# Side-chain edits to a minibinder against a phosphotransferase

The binder covered a phosphotransferase surface formed by exposed strands, an adjoining helix and the surrounding loops. The strands offered nonpolar side chains bordered by arginines and aspartates, while the helix carried histidine, glutamate and glutamine beside small nonpolar residues. All structures and effects on binding came from computation, and none was measured.

Target sequence: MSIETDLASLIPHAGRMCLLDAVLAWDATTLHARSSSHALPDHPLRTAAGLHAVHLAEYGAQAMAVHGALRDRAQGITGVKPGRLVSLRDVLLAVEFVDPLAGSVDVHAECLYADDVGAQYAFRVEQGGRLLASGRAAVIHPSQPTAG

Starting binder, 93 residues: SEEELLERFFERYGEDGDSVFSEELLRRIQALLEEAIDLPDEEAERRENRFSREIARENRENPRLARSQILFARLEFYTQLQYMREERRRRRQ

Modelled complex:
């Protein structure tokens, strides 16, 4: 099992919007990532009220993107492939705001279906073994970018 | 093009097109983003809150659909807004 920590090179977003810290495990259909970015006081999605749990779906979406990038790399496909979220359903938010003091979050993505147009995933975000958010999401992928 | 990919997606995943999202909703969110990119956070938030209330009114007879569309729109708006702002900040460096 290889821990992947350079996630900014795998997705098209960087800086403070690169929300995941590391991939702890992955295979052809699943990915487990971990993050402590929810605890950062300058988190780009934080408001005065806190970090709303809906944004854990973006953690899920980034886990999906990372999973796709790792699968592509294993097949010899290079480059950063943008993905666009086009469907979000069955969303459960078990909290209103993410607790910054309850430890890191664990993000799990499971690819349910993928082809040349896009992919559908289930995602789940936990903190200390407790579910904070889950749902199903679909992403589309344009063809490989012309910039290489 | 993105429009062509969306058409192929909905043609292929049409059964998952119980999905609450449409090409029109996605276009409306994009227009909201273009409107909000240069606004302060508080103004952008007011614009998104107004948009979410409009979705609720449009789907009064189907509150589960409204909830899903509002969650998607909020997520997409705030995350894409910050992505766009982060890219502009990086370009200026």
């Amino acid at each position: 099992m290889s821990i992947e920590t350079d996630l900014a090179s795998l997705i098209p977003h960087a800086g403070r919007m690169c929300l995941l810290d590391a991939v702890l495990a992955w295979d052809a259909t699943t990915l487990h990532a971990r993050s402590s970015s929810h605890a950062l006081p300058d988190h780009p999605l934080r408001t005065a009220a806190g970090l709303h749990a809906v944004h854990l779906a973006e953690y899920g979406a980034q886990a999906m993107a990372v999973h796709g990038a790792l699968r592509d790399r294993a097949q010899g496909i290079t480059g950063v492939k943008p993905g666009r979220l086009v469907s979000l359903r069955d969303v459960l938010l078990a909290v209103e705001f993410v607790d910054p003091l309850a430890g890191s979050v664990d993000v799990h993505a499971e690819c349910l279906y993928a082809d040349d147009v896009g992919a559908q995933y289930a995602f789940r975000v936990e903190q200390g073994g407790r579910l904070l958010a889950s749902g199903r999401a679909a992403v589309i992928h344009p063809s490989q970018p012309t910039a290489g | 093009s993105e429009e062509e990919l969306l058409e192929r997606f909905f043609e292929r995943y049409g059964e998952d097109g119980d999905s609450v999202f449409s090409e029109e909703l996605l276009r409306r969110i994009q227009a909201l983003l273009e409107e909000a990119i240069d606004l302060p956070d508080e103004e952008a938030e007011r614009r998104e809150n107004r948009f979410s209330r409009e979705i609720a009114r449009e789907n009064r007879e189907n509150p589960r659909l409204a909830r899903s569309q509002i969650l998607f729109a909020r997520l997409e708006f705030y995350t894409q807004l910050q992505y766009m702002r982060e890219e502009r900040r990086r370009r200026r460096q």

Binder helix 1 lay across target V86, A138 and I140, with its arginines paired to target D115 and D116. Helix 4 ran from target V91 past E58 to the target loop bearing H13, R16 and M17. Each trial edited the running best, initially the starting binder.

## 1. R74H/E87D

On helix 4, binder R74 grazed target H52, and binder E87 grazed target P12. Replacing both was predicted to be harmless but brought no gain, so neither edit was kept. The histidine only brushed target V54, and the aspartate found no steady partner, suggesting that neither position contributed much before or after.

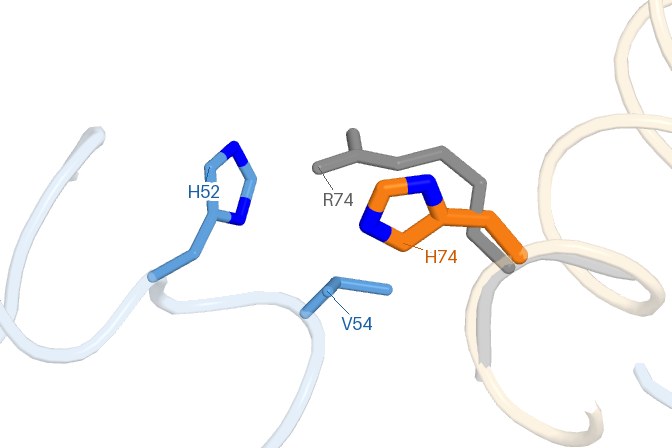
R74H near target H52 and V54, with the old side chain in gray, the new one in orange and target residues in blue. Throughout, dashed lines are the polar contacts of just the one model drawn; the text counts only contacts that most of the models share.

## 2. S19H

Binder S19, in the loop after helix 1, made marginal contact with target S87 and R89. With histidine there, predicted binding was about the same, and the starting binder remained the running best. The ring rested against target R89, a gain possibly offset by binder Q82 losing contact with target M17.

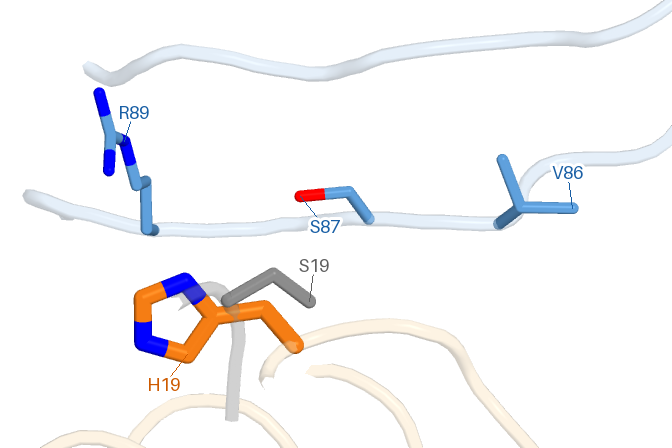
S19H beside target V86, S87 and R89.

## 3. F72V/E76R/E86K

Along helix 4, binder F72 sat against target L85 and V86, binder E76 lightly touched target R84 and L85, and binder E86 formed a salt bridge with target R16. The calculation strongly disfavored the variant, which was dropped. It could not be placed reliably on the target, leaving its contacts unknown. Shrinking the aromatic side chain and putting positive charges near two target arginines were both plausible causes.

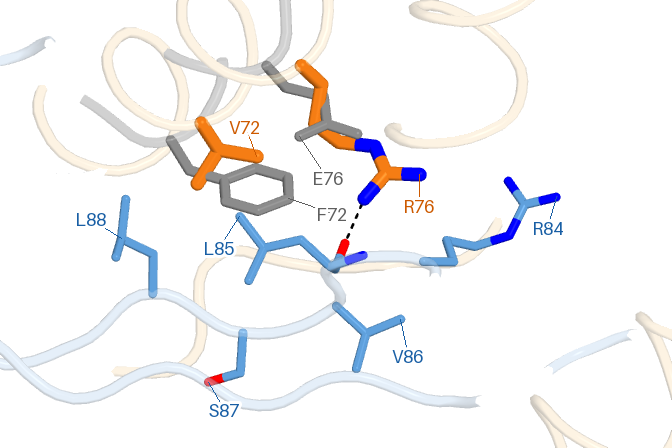
E76R and F72V with the target strand from R84 to L88.

## 4. L26F/L75N

Binder L26, on helix 2, just reached target R84, while binder L75, on helix 4, lay against target A57 and E58. The variant outperformed the starting binder in silico and became the running best. The phenylalanine packed against target R84, which also gained a hydrogen bond from binder Q30, and the asparagine hydrogen-bonded to target H55 and E58. An aromatic face suits arginine's flat, charged group, and an amide suits polar neighbors, so either edit could have contributed.

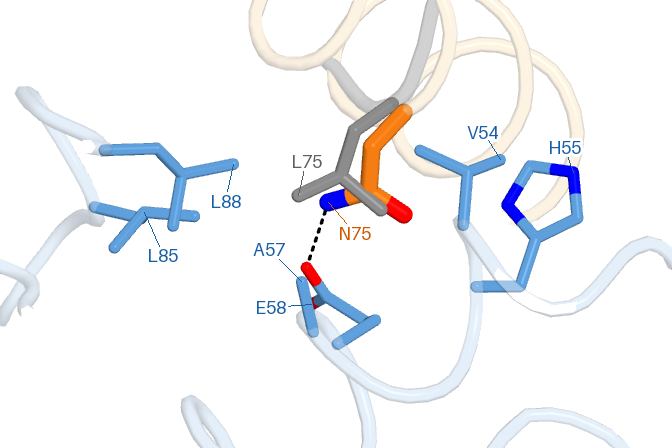
L75N among target V54, H55, A57 and E58.

## 5. L5F/Y83R

Binder L5, on helix 1, contacted target I140, H141 and P142. Binder Y83, on helix 4, hydrogen-bonded to target H13, E58 and Q62 and leaned on target M17. Predicted binding was much weaker with the two edits, and both were discarded. The arginine retained only the contact with target M17, the phenylalanine lost target H141, and other helix 1 contacts fell away. Losing the tyrosine's hydrogen bonds probably mattered, although the disturbance of helix 1 may have added to the cost.

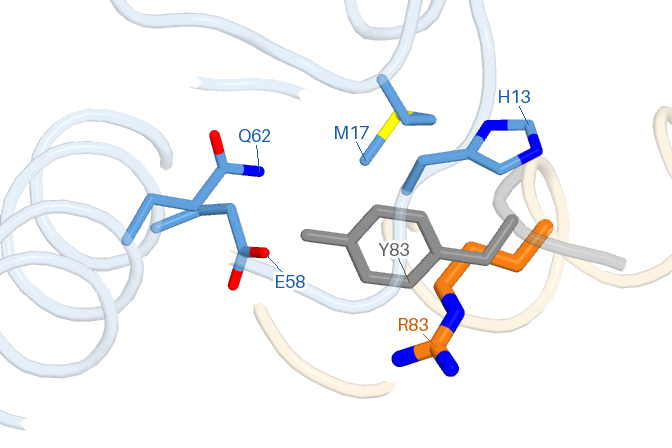
Y83R with target H13, M17, E58 and Q62.

## 6. R8H/R74A

On helix 1, binder R8 formed a salt bridge with target D116 and touched target V117, while binder R74 skimmed target H52 and H55. The edits were predicted to be harmful together and were not retained. The histidine had no steady contact, and the alanine scarcely reached target H55. The lost salt bridge seemed the likelier cause, since histidine is shorter than arginine and mostly uncharged.

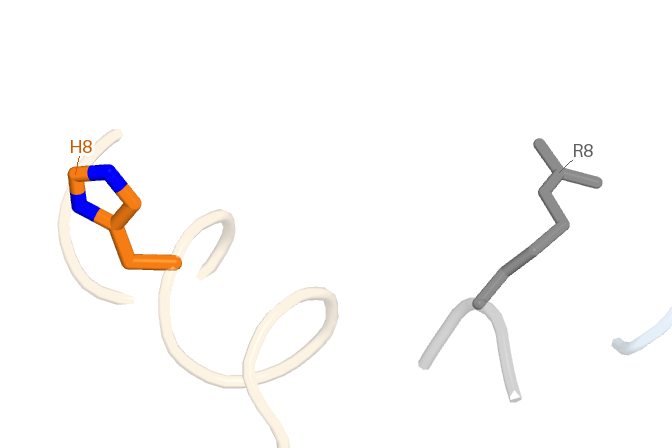
R8H, with the old binder laid onto the new pose and no target residue close enough to draw.

## 7. F9M/F21P/R64D

Binder F9, on helix 1, covered target V86, A138 and I140, and binder loop residue F21 met target V86 and S87. Binder R64, on helix 4, paired with target D90. The variant underperformed in silico, leaving the running best unchanged. Proline preserved the loop contacts, but methionine no longer reached target A138, and aspartate gave up the salt bridge. Thinner nonpolar packing or a negative charge near target D90 could have explained the decline.

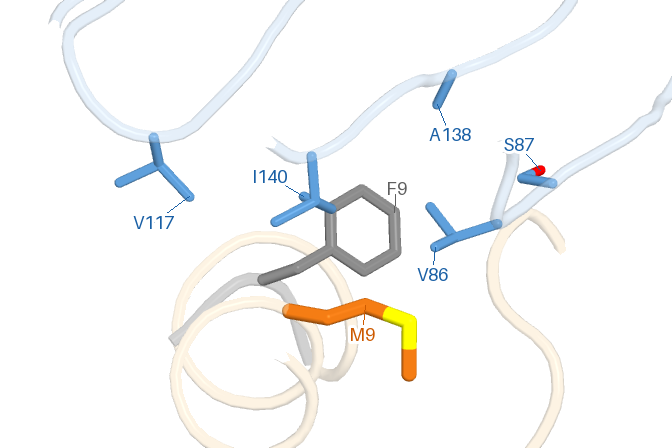
F9M over target V86, A138 and I140.

## 8. R12L/F26W

Binder R12, on helix 1, formed salt bridges with target D115 and D116 and touched target V117, while binder F26 rested on target R84. This pair of edits was disfavored by the calculation and set aside. The leucine contacted target Y113 instead, and the tryptophan reached target V86 as well as R84, but binder E76 lost its salt bridge to that arginine. The added nonpolar contact apparently did not repay the lost charge pairs.

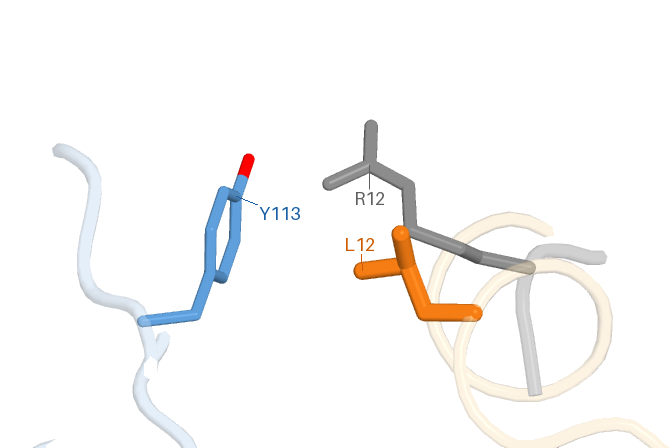
R12L near target Y113, with the old binder laid onto the new pose.

## 9. L71Q

Binder L71, on helix 4, packed against target V54 and V91. Glutamine made predicted binding weaker, so leucine stayed. The new side chain kept target V54 but lost V91, and the hydrogen bond from binder R67 to the target V91 backbone also disappeared. This single edit suggested that the two valines were better served by a nonpolar partner than by an amide.

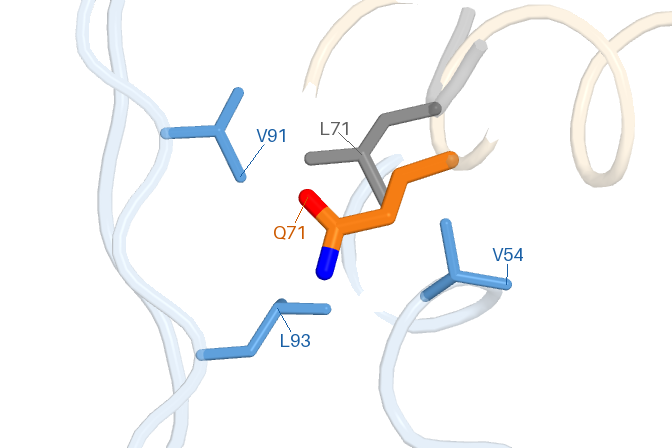
L71Q beside target V54, V91 and L93.

## 10. F9L/Y83M

Binder F9 occupied the nonpolar patch at target V86, A138 and I140, and binder Y83 bonded to target H13, E58 and Q62. Their joint replacement was predicted to be harmful and was not carried forward. Leucine missed target A138, while methionine touched target H13 and M17 without hydrogen bonding. Nonpolar character alone seemed insufficient to replace the phenyl ring's reach, the tyrosine's hydroxyl, or both.

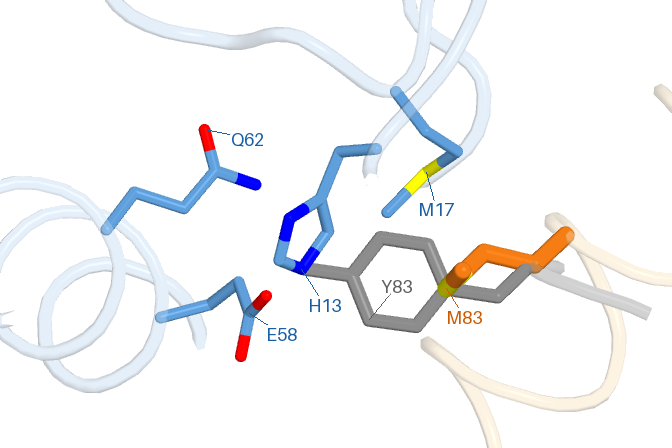
Y83M with target H13, M17, E58 and Q62.

## 11. R12L/L71M/E76K

Binder R12 paired with target D115 and D116, binder L71 contacted target V54 and V91, and binder E76 paired with target R84. The variant underperformed by a wide margin in silico and was rejected. No dependable bound arrangement emerged. Removing salt bridges on two helices and placing lysine near target R84 offered a likely explanation, while the methionine's effect remained unresolved.

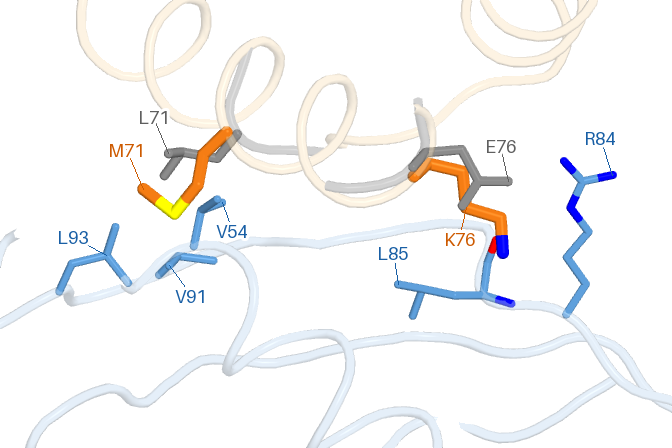
L71M and E76K near target V54, R84 and V91, with the variant laid onto the earlier design's pose.

## 12. L5K/F9V/D18S

Binder L5 lay along target I140 to P142, and binder F9 over target V86, A138 and I140. Binder loop residue D18 held target R89 through a salt bridge and a backbone hydrogen bond. The calculation disfavored the three edits, and the running best stood. Lysine kept target I140 and hydrogen-bonded to target S143, but valine fell short of target A138 and serine had no steady partner. These losses probably outweighed the new bond.

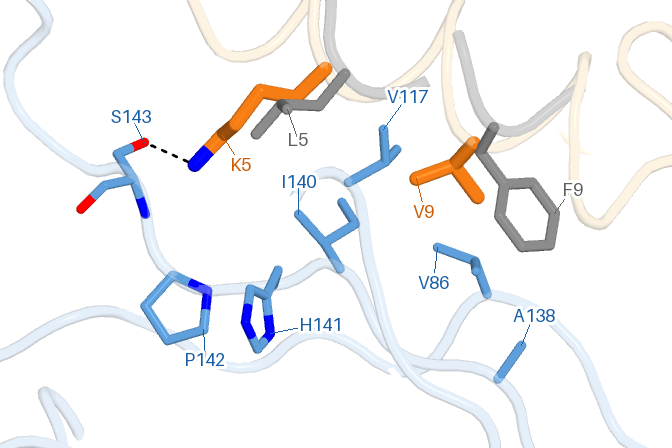
L5K and F9V with target V86, A138, I140 and S143.

## 13. F72Y

Binder F72 stretched along the target strand from L85 to L88. Tyrosine was predicted to be helpful and entered the running best. It preserved that packing and added a hydrogen bond to the backbone of target L85. Because this was the only edit, the gain most likely came from the added hydroxyl.

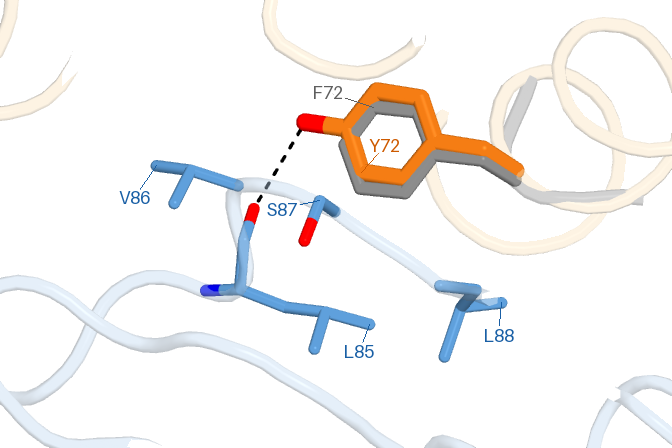
F72Y against target L85, V86, S87 and L88.

## 14. E11A/R74F/T79V

Binder E11, on helix 1, had no steady target contact. On helix 4, binder R74 now rested on target H52, and binder T79 on target L45 and E58. Predicted binding was stronger, and all three edits joined the running best. The phenylalanine spread across target H52, V54 and H55, the valine kept the threonine's partners, and the alanine remained off the interface. Broader aromatic packing or a less polar neighbor for target L45 may have helped, but no edit was isolated. The gain came despite binder N75 losing its hydrogen bond to target E58.

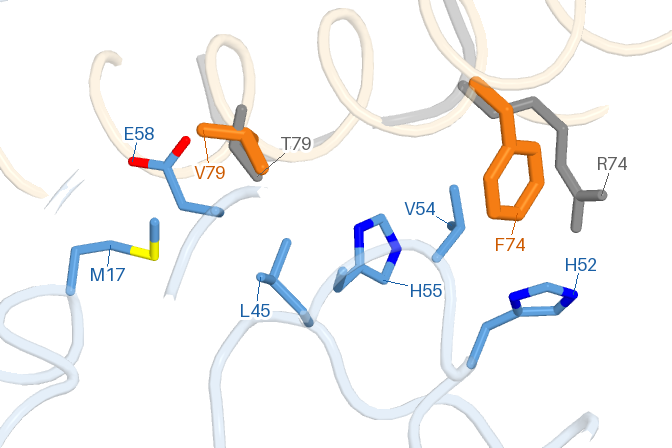
T79V and R74F with target L45, H52, V54, H55 and E58.

## 15. R64E/Q80D

On helix 4, binder R64 by now only grazed target D90, and binder Q80 lay against target R84. The edits were predicted to be very harmful and were discarded. The glutamate had no steady contact, whereas the aspartate formed a salt bridge with target R84. Binder R12, F26 and Y72 each lost some packing. Repulsion from target D90 was possible, but the contacts did not explain the size of the drop.

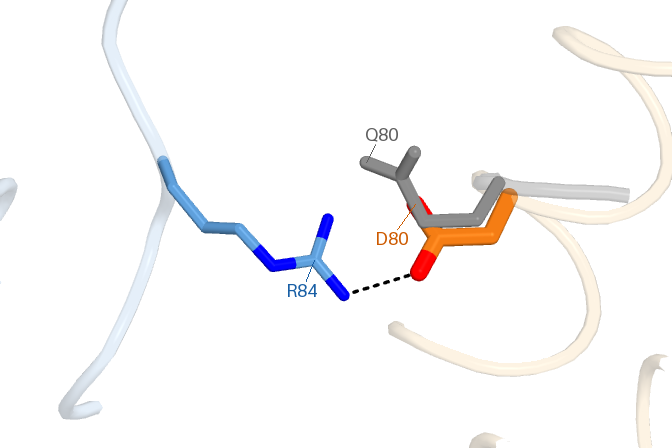
Q80D beside target R84.

## The final design

The overall best came from trial 14 and carried E11A/L26F/F72Y/R74F/L75N/T79V. It far outperformed the starting binder in silico, and its interface was predicted with confidence.

Final sequence: SEEELLERFFARYGEDGDSVFSEELFRRIQALLEEAIDLPDEEAERRENRFSREIARENRENPRLARSQILYAFNEFYVQLQYMREERRRRRQ

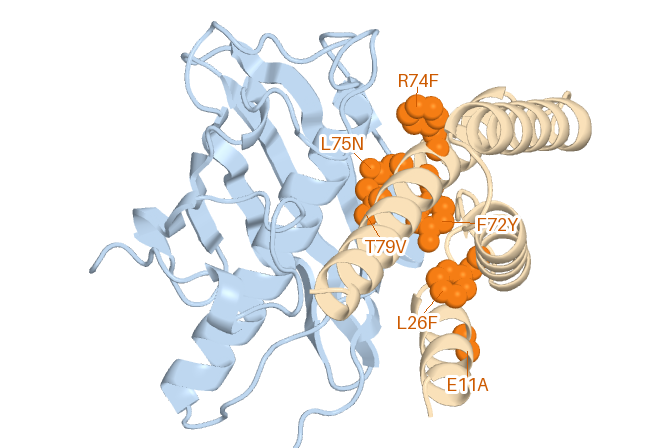
The final complex, with the target in pale blue, the binder in pale orange and side chains that differ from the start as orange spheres.

## What the predictions favored

On binder helix 4, single edits gave the clearest guidance: a nonpolar leucine at 71 against target V54 and V91, and a tyrosine at 72 that both packed along the strand and bonded to its backbone. Combined edits supported an aromatic ring at binder position 74, asparagine at 75, valine at 79 and tyrosine at 83, the last facing target H13, E58 and Q62.

Elsewhere, the predictions favored binder F9 over target V86, A138 and I140, binder R8 and R12 opposite the target's D115 and D116 pair, and binder F26, E76 and Q80 around target R84.

The changes to avoid, inferred from combined edits, were smaller or nonaromatic residues at binder positions 9 and 72, loss of the tyrosine at 83 or the arginines at 8 and 12, positive charge at 76 or 86, and negative charge at 64 or 80. Overall, the calculation favored adding packing and hydrogen bonds while keeping the existing aromatic contacts and charge pairs.